# Engineering an antibody Fv against a FeoA-like protein

The target is a bacterial ferrous iron transporter FeoA-like domain-containing protein.

Target sequence: MMPLSSVPPGKYRIAEIAGGRNFLMRLSNMGVLKGDMITVIKPAPGPVIIAKGQTRIGIGPGMANRIYVVPQA

Starting Fv, with the heavy chain (HC) and light chain (LC) each numbered sequentially: VH: QVQLVQSGAEVKKPGASVKVSCKAFGYTFTKLFIHWVRQAPGQGLEWVGWIDPNIGHANYAQKFQGRVTMTRDTSISTAYMELSRLRSDDTAVYYCARLSYLRRGYPVLDYWGQGTMVTVSS VL: DIQMTQSPSSVSASVGDRVTIACRASQSISKLLNWYQQRPGKAPQLLIYAASRLQSGVPSRFSGSGSGTDFTLTINSLQPEDFATYYCQQAYSSRFTFGGGTKLEIK

Predicted starting complex, target first:
């Protein structure tokens, strides 16, 4: 698995998040959870833009470094 | 070009700790995980864990949880594995290996260090 | 964790033979299986990734196949330098696991 900050555009599942309860809560409030199926629309550098269904979410570089994903077919 | 160079062989007594180093050359050290894999004499490969050198986050095999610590020093492009409370069955060659993502993100261990022999003798 | 079972544990064969090595996963791992070659006294080297894709520089006599739980490595026209131990490794989980290894001895 690889950091969200390091992946090309494509389909992924969020496999792990490196952070404490407060960080997990912040991501959850943005609609980002472990196990989510996402599409990376715009990769790093700069904010990573992901799609989760019809919703677009911008992930800053610091947060993207702490979200680990695996490719999906 | 890409190379991982490990610290030299160690001889330890039971109950001691060992810290093995792995210096990376030829690529941006912080971009790729370092995995640790060990091999007891005449035995197969056993995964120990990985570290993300960018943020220092690590994950360990259950067998080593509580006894292994993986760290890094990004200023010298070096990863470390420390194993504590050593016992005779920890005698093995310890390898570091780089995680890479070939074509469309396939994970592989493409470059390996030369190995560090750790001998634990009573 | 995902268990990898490799067979046979050893095989003796002659130069020019075809050898097949099997690897089975305890759950489906799709095509996320790698093969490594380890020559005596050396670190492992990546041979095949994604079940069937040859790493750069690997001779075409090596091939891999399989998906899901059952995988094979085949060596066509065995050469003296192929004397080594071969390991399968699942890359489906970030918590990697290896097969027990297959030692290939050349008669």
């Amino acid at each position: 698995m690889m950091p969200l900050s390091s992946v090309p555009p494509g389909k992924y599942r969020i496999a792990e998040i490196a952070g404490g309860r407060n960080f997990l809560m912040r991501l959850s409030n943005m609609g980002v959870l472990k196990g989510d199926m996402i599409t990376v629309i715009k990769p790093a550098p700069g904010p990573v833009i992901i799609a989760k269904g019809q919703t677009r979410i911008g992930i800053g570089p610091g947060m993207a470094n702490r979200i680990y994903v695996v490719p999906q077919a | 070009q890409v190379q991982l160079v490990q610290s030299g062989a160690e001889v330890k007594k039971p109950g001691a700790s060992v810290k093995v180093s792995c210096k990376a050359f030829g690529y941006t050290f912080t971009k790729l995980f370092i995995h640790w894999v060990r091999q007891a004499p005449g035995q197969g490969l056993e995964w120990v864990g990985w570290i993300d050198p960018n943020i220092g986050h690590a994950n360990y095999a259950q067998k080593f949880q509580g006894r292994v610590t993986m760290t890094r020093d990004t200023s010298i492009s070096t990863a470390y594995m420390e194993l504590s409370r050593l016992r005779s069955d920890d005698t093995a060659v310890y390898y570091c290996a780089r995680l890479s993502y070939l074509r469309r993100g396939y994970p592989v261990l493409d470059y390996w260090g030369q190995g560090t022999m750790v001998t634990v003798s009573s | 964790d995902i268990q990898m079972t490799q067979s046979p544990s050893s095989v003796s064969a002659s130069v020019g033979d075809r050898v097949t090595i099997a690897c089975r996963a305890s759950q489906s791992i799709s095509k996320l299986l790698n093969w490594y070659q380890q020559r005596p006294g050396k670190a492992p080297q990546l041979l095949i990734y994604a079940a069937s894709r040859l790493q750069s520089g690997v001779p075409s006599r090596f091939s891999g196949s399989g998906s899901g739980t059952d995988f094979t490595l085949t060596i066509n026209s065995l050469q003296p330098e192929d004397f080594a131990t071969y390991y399968c490794q699942q890359a489906y989980s970030s918590r990697f696991t290896f097969g027990g290894g297959t030692k290939l001895e050349i008669k």

All structures are predicted, and all binding outcomes are computed from their interfaces rather than measured.

## HC Y101T

In CDR-H3, HC Y101 lies against target M1 and M2 and hydrogen-bonds to the M1 backbone. Changing it to threonine leaves predicted binding about the same, so the starting design remains the incumbent, the best design so far.

Threonine keeps only the M2 contact. Elsewhere, HC N59 gains a hydrogen bond to target E16, while HC P107 and LC L32 meet target P71, which may offset the loss.

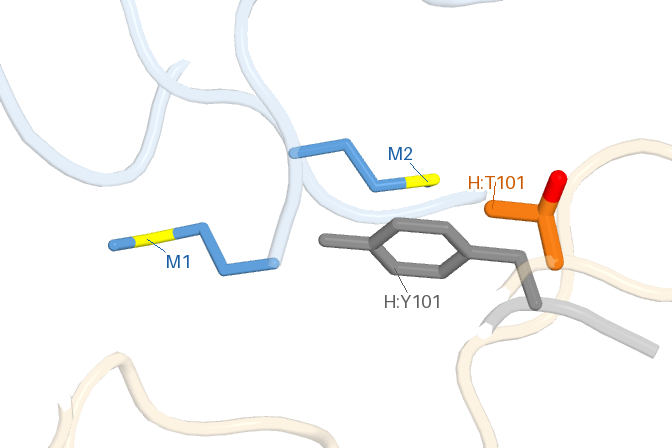
HC Y101T beside target M1 and M2, with the old side chain gray, the new one orange and target residues blue. Throughout, dashed lines are the polar contacts of just the one model drawn; the discussion ignores those that don't recur across predictions.

## HC H57M

HC H57, in CDR-H2, hydrogen-bonds to target E16 and rests against A18 and Y68. With methionine here, the modelled interaction gets much weaker.

The variant cannot be placed reliably on the target. Methionine's side chain has neither a rigid ring nor a hydrogen-bond donor, so it probably cannot hold the glutamate as histidine does.

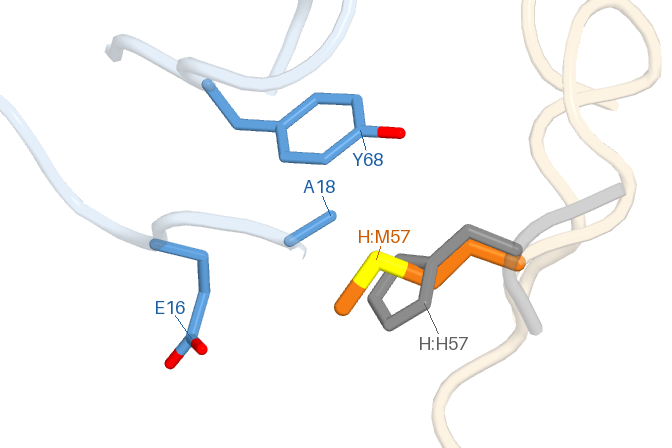
HC H57M with target E16, A18 and Y68.

## HC I55V

Valine removes one carbon from HC I55, a CDR-H2 residue that contacts N65 and R66 on a target helix. The change is predicted to impair binding severely.

No dependable binding geometry emerges. Since both side chains are branched and hydrophobic, isoleucine's exact reach may matter, although the contacts hardly explain so large an effect.

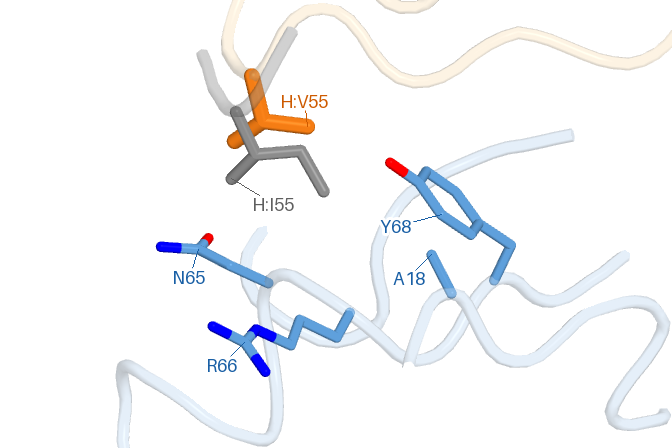
HC I55V with target A18, N65, R66 and Y68.

## HC H57R

Arginine replaces HC H57, the hydrogen-bond partner of target E16. This variant is predicted to bind far more weakly.

Its contacts are uncertain. A positive charge might seem suited to glutamate, but arginine's long, flexible chain probably positions its donors poorly and fits less well beside target A18.

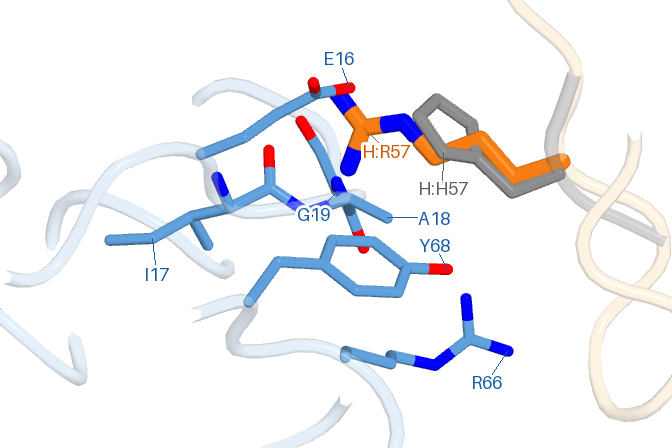
HC H57R laid onto the incumbent's pose, near target E16, A18, R66 and Y68.

## HC Y101D

HC Y101, which covers target M1 and M2, now becomes aspartate. The modelled interface deteriorates sharply.

The prediction settles on no trustworthy arrangement. Because threonine is tolerated, losing the ring is an insufficient explanation. A likelier cost is drawing a charged group out of water to sit beside two methionines.

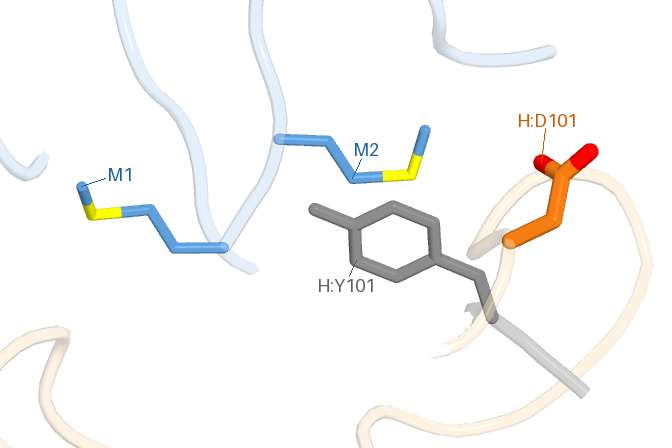
HC Y101D with target M1 and M2.

## HC W50R

The indole of HC W50, in CDR-H2, lies against target M1. Substituting arginine makes the modelled interaction much weaker.

New contacts cannot be assigned with confidence. Methionine sits well on a broad aromatic face, and a flexible, charged side chain is presumably a poor substitute.

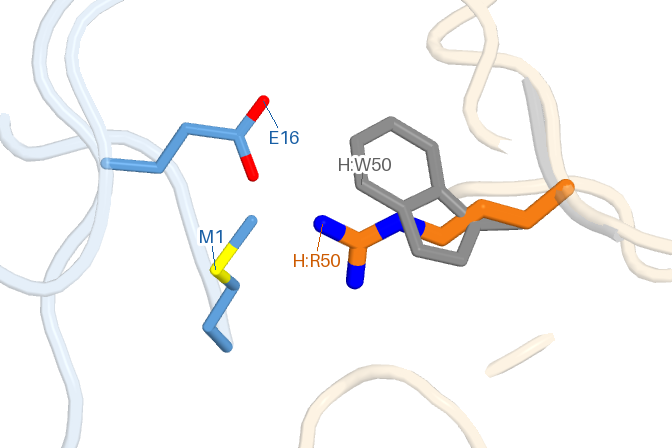
HC W50R superimposed on the incumbent's pose, with target M1 and E16.

## HC H57A

Alanine trims HC H57 to a methyl group, removing the ring that meets target E16, A18 and Y68. Predicted binding is greatly impaired.

The docking becomes uncertain. Alanine is unlikely to clash, which suggests that histidine contributes useful interactions of its own.

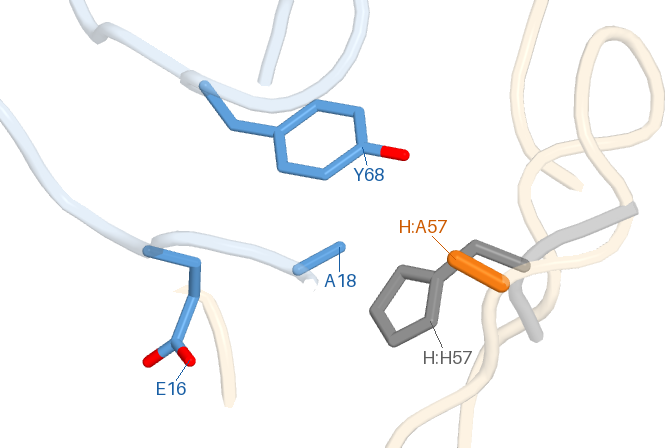
HC H57A with target E16, A18 and Y68.

## HC D52Y

HC D52, in CDR-H2, both touches and hydrogen-bonds to target Y68. With tyrosine in its place, the Fv is predicted to bind more weakly.

The model gives no reliable orientation. The short carboxylate seems well placed to accept a bond from the Y68 hydroxyl, whereas a bulky ring may overshoot and crowd it.

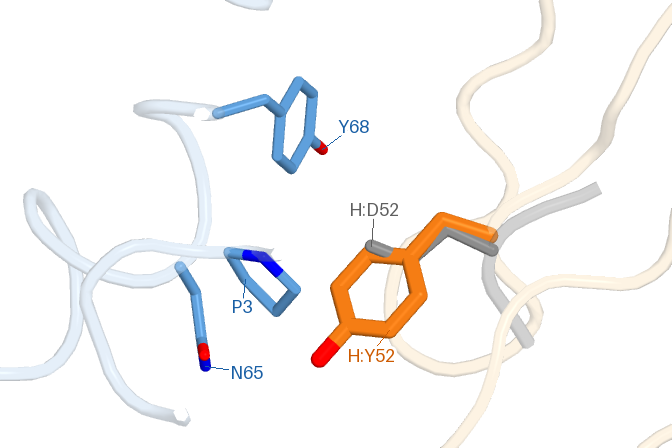
HC D52Y with target P3, N65 and Y68.

## HC H57L

Leucine takes the place of HC H57 beside target E16, A18 and Y68. The modelled interface deteriorates greatly.

How this variant sits on the target is unresolved. Leucine roughly matches histidine in size but is neither flat nor polar, so filling the space appears insufficient.

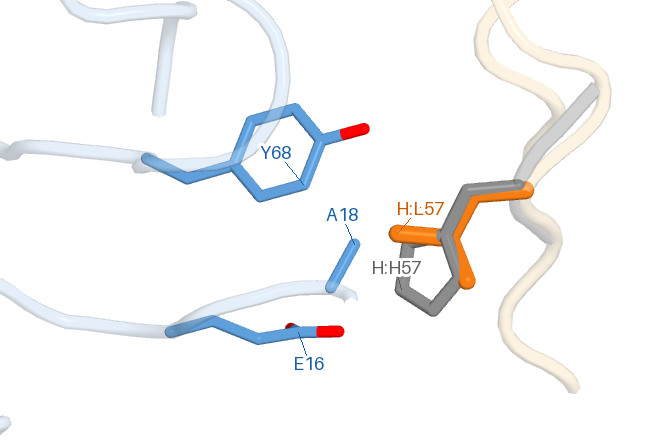
HC H57L laid onto the incumbent's pose, with target E16, A18 and Y68.

## HC L99K

HC L99, in CDR-H3, only grazes target M1. Changing it to lysine is predicted to weaken binding drastically.

No well-defined complex results. Even a marginal contact can lie in a nonpolar environment, and lysine may bury a charge near M1 or disturb its own loop.

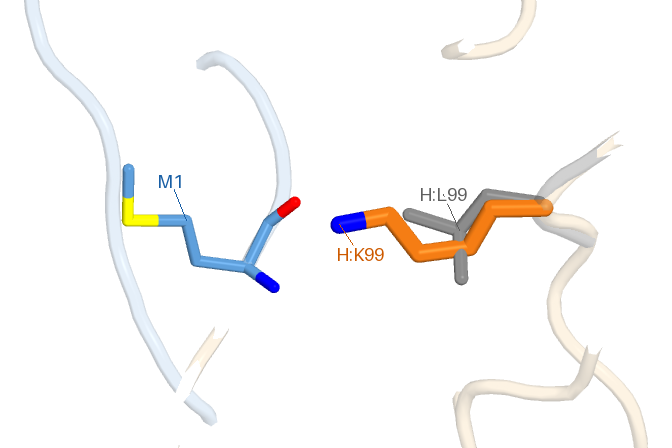
HC L99K superimposed on the incumbent's pose, with target M1.

## HC H57V

This variant exchanges HC H57, with its contacts to target E16, A18 and Y68, for valine. The modelled interaction gets far weaker.

Its placement is again doubtful. Short and nonpolar, valine cannot replace the hydrogen bond to E16 and probably recovers little of the ring's packing.

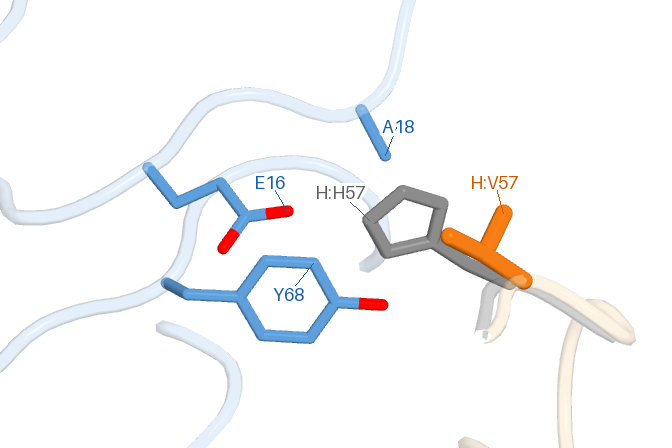
HC H57V laid onto the incumbent's pose, with target E16, A18 and Y68.

## HC W50N

Asparagine replaces HC W50, the aromatic neighbour of target M1. Much weaker binding is predicted.

The model supports no firm set of contacts. With both a neutral polar residue and a charged one faring badly, the likely common cause is the loss of tryptophan's large nonpolar surface.

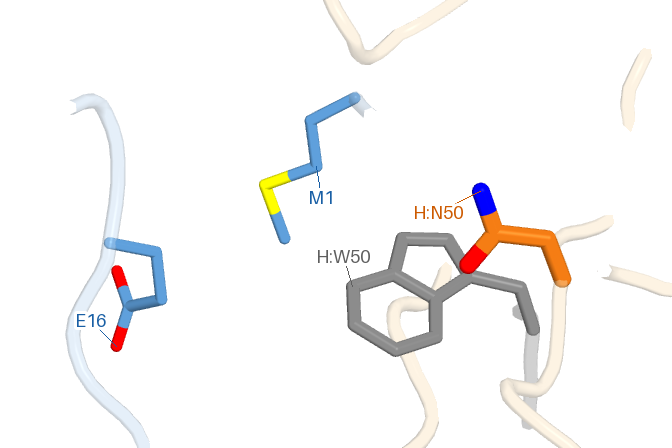
HC W50N with target M1 and E16.

## HC I55L

HC I55, resting on target N65 and R66, becomes its isomer leucine. The modelled interface deteriorates.

The Fv shifts, and leucine contacts target P3 and N65. HC H57 now touches target R66 and hydrogen-bonds to Y68 and the N65 backbone, but gives up its bond to E16. HC Y101 also loses target M2. Taken with the valine result, this suggests that both the length and the branching of isoleucine help align the interface.

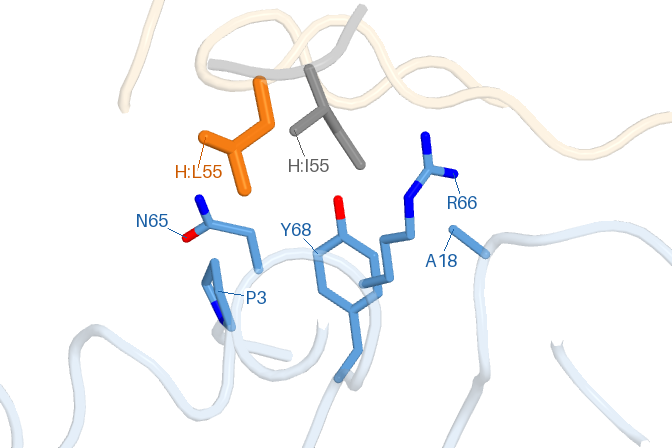
HC I55L with target P3, A18, N65, R66 and Y68.

## HC N54Y

In CDR-H2, HC N54 makes only glancing contact with target N65. Introducing tyrosine is predicted to impair binding severely.

The bound arrangement is too uncertain to reveal a cause. The ring may crowd the target helix, or asparagine may support the shape of the CDR loop.

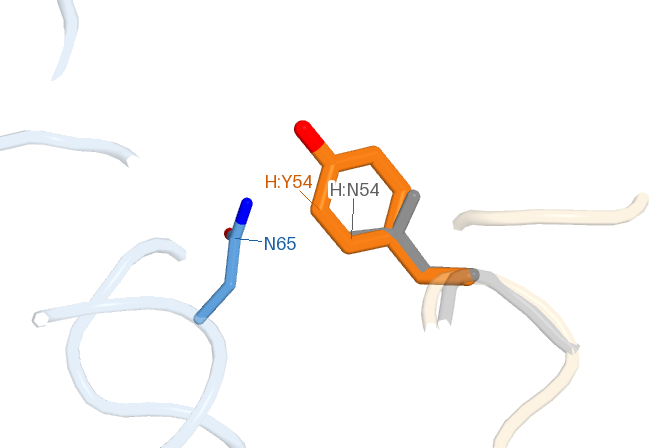
HC N54Y superimposed on the incumbent's pose, with target N65.

## HC F33L

HC F33, in CDR-H1, presses against target P3 and Y68. With leucine here, the Fv is predicted to bind more tightly, and this variant becomes the incumbent.

Leucine itself only brushes target M1 and Y68. However, HC W50 gains contact with target Y68, HC N59 hydrogen-bonds to target E16, and HC L99 settles against target M1. The smaller side chain probably lets its neighbours approach more closely.

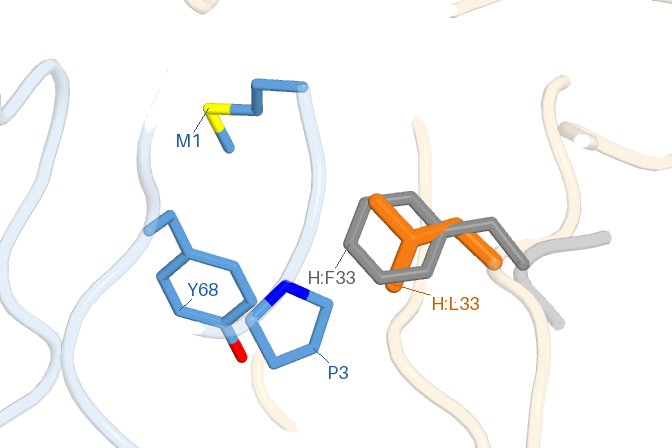
HC F33L with target M1, P3 and Y68.

## LC S30D

With HC F33L carried forward, aspartate replaces LC S30, a CDR-L1 residue in faint contact with target A73. The modelled interaction is essentially unchanged, and the incumbent stays.

Aspartate forms a hydrogen bond to target Q72. At the interface edge, such a bond may be worth little more than the bonds to water it replaces.

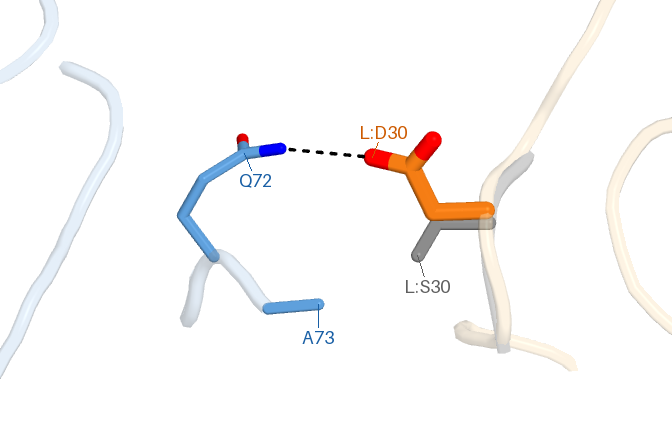
LC S30D with target Q72 and A73.

## LC K31R

LC K31, also in CDR-L1, has no consistent contact with the target. Changing it to arginine makes no appreciable difference to predicted binding, so lysine is retained.

Arginine finds no lasting partner either. Keeping the same charge outside the contact surface presumably leaves the interface undisturbed.

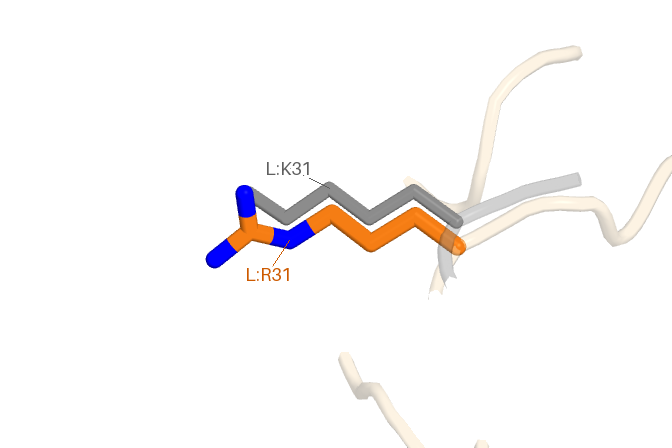
LC K31R, with no target residue close enough to be drawn.

## HC H57Y

In the incumbent, HC H57 hydrogen-bonds to target E16 and lies against E16, A18 and Y68. On changing it to tyrosine, the modelled interface improves, and the change is kept.

Tyrosine preserves the E16 hydrogen bond and the A18 contact, while the Y68 contact lapses and HC P107 leaves target P71. Among the residues tried here, only histidine and tyrosine combine an aromatic ring with a donor, which plausibly explains why both fit. The contacts alone do not explain tyrosine's advantage.

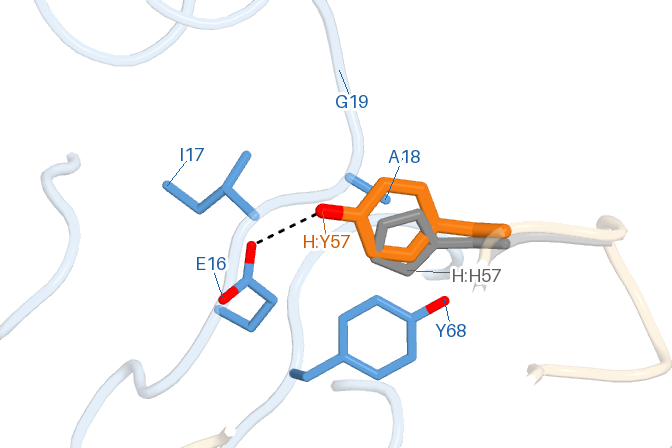
HC H57Y with target E16, I17, A18, G19 and Y68.

## HC F33L + HC H57Y

The best design overall carries HC F33L + HC H57Y. It is predicted to bind far more tightly than the starting Fv, and its interface is modelled with confidence.

Final sequence: VH: QVQLVQSGAEVKKPGASVKVSCKAFGYTFTKLLIHWVRQAPGQGLEWVGWIDPNIGYANYAQKFQGRVTMTRDTSISTAYMELSRLRSDDTAVYYCARLSYLRRGYPVLDYWGQGTMVTVSS VL: DIQMTQSPSSVSASVGDRVTIACRASQSISKLLNWYQQRPGKAPQLLIYAASRLQSGVPSRFSGSGSGTDFTLTINSLQPEDFATYYCQQAYSSRFTFGGGTKLEIK

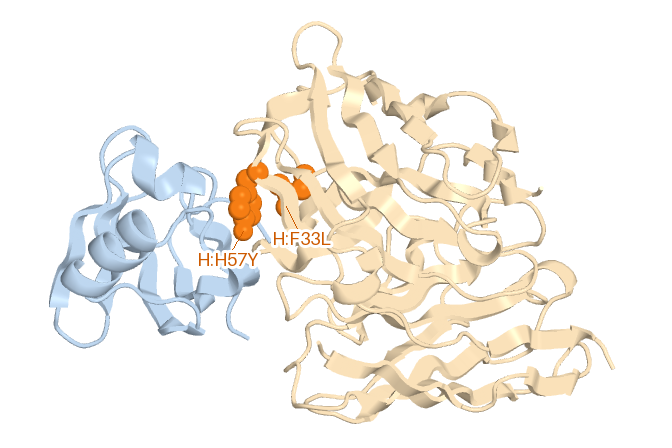
The whole final complex, with the target pale blue, the binder pale orange and the side chains of HC F33L + HC H57Y as orange spheres.

## What the target wants from a binder

The predictions favor an interface built around target M1, E16 and Y68, largely carried by CDR-H2. Target M1 suits nonpolar partners: a broad aromatic at HC W50, which also contacts E16 and Y68, and an aliphatic residue at HC L99. Target E16 suits well-placed hydrogen-bond donors, supplied by HC Y57, HC N59 and LC S94. At HC position 57, the favored donor belongs to an aromatic side chain that also lies against target A18.

The models also prefer the compact acceptor HC D52 opposite target Y68, isoleucine at HC position 55 against target R66, and leucine over phenylalanine at HC position 33. HC Y101 covers target M2, though threonine is tolerated there in the starting design. HC Y106, LC L32 and LC Y92 extend the interface to target P71, V70 and R13, respectively, but their preferences are untested.

The predictions argue against charged residues near the target's first two methionines, a small polar replacement for HC W50, bulky rings at HC positions 52 and 54, and aliphatic residues or arginine at HC position 57. Even conservative changes to HC I55 are disfavored, while those tried at LC positions 30 and 31 bring no predicted gain.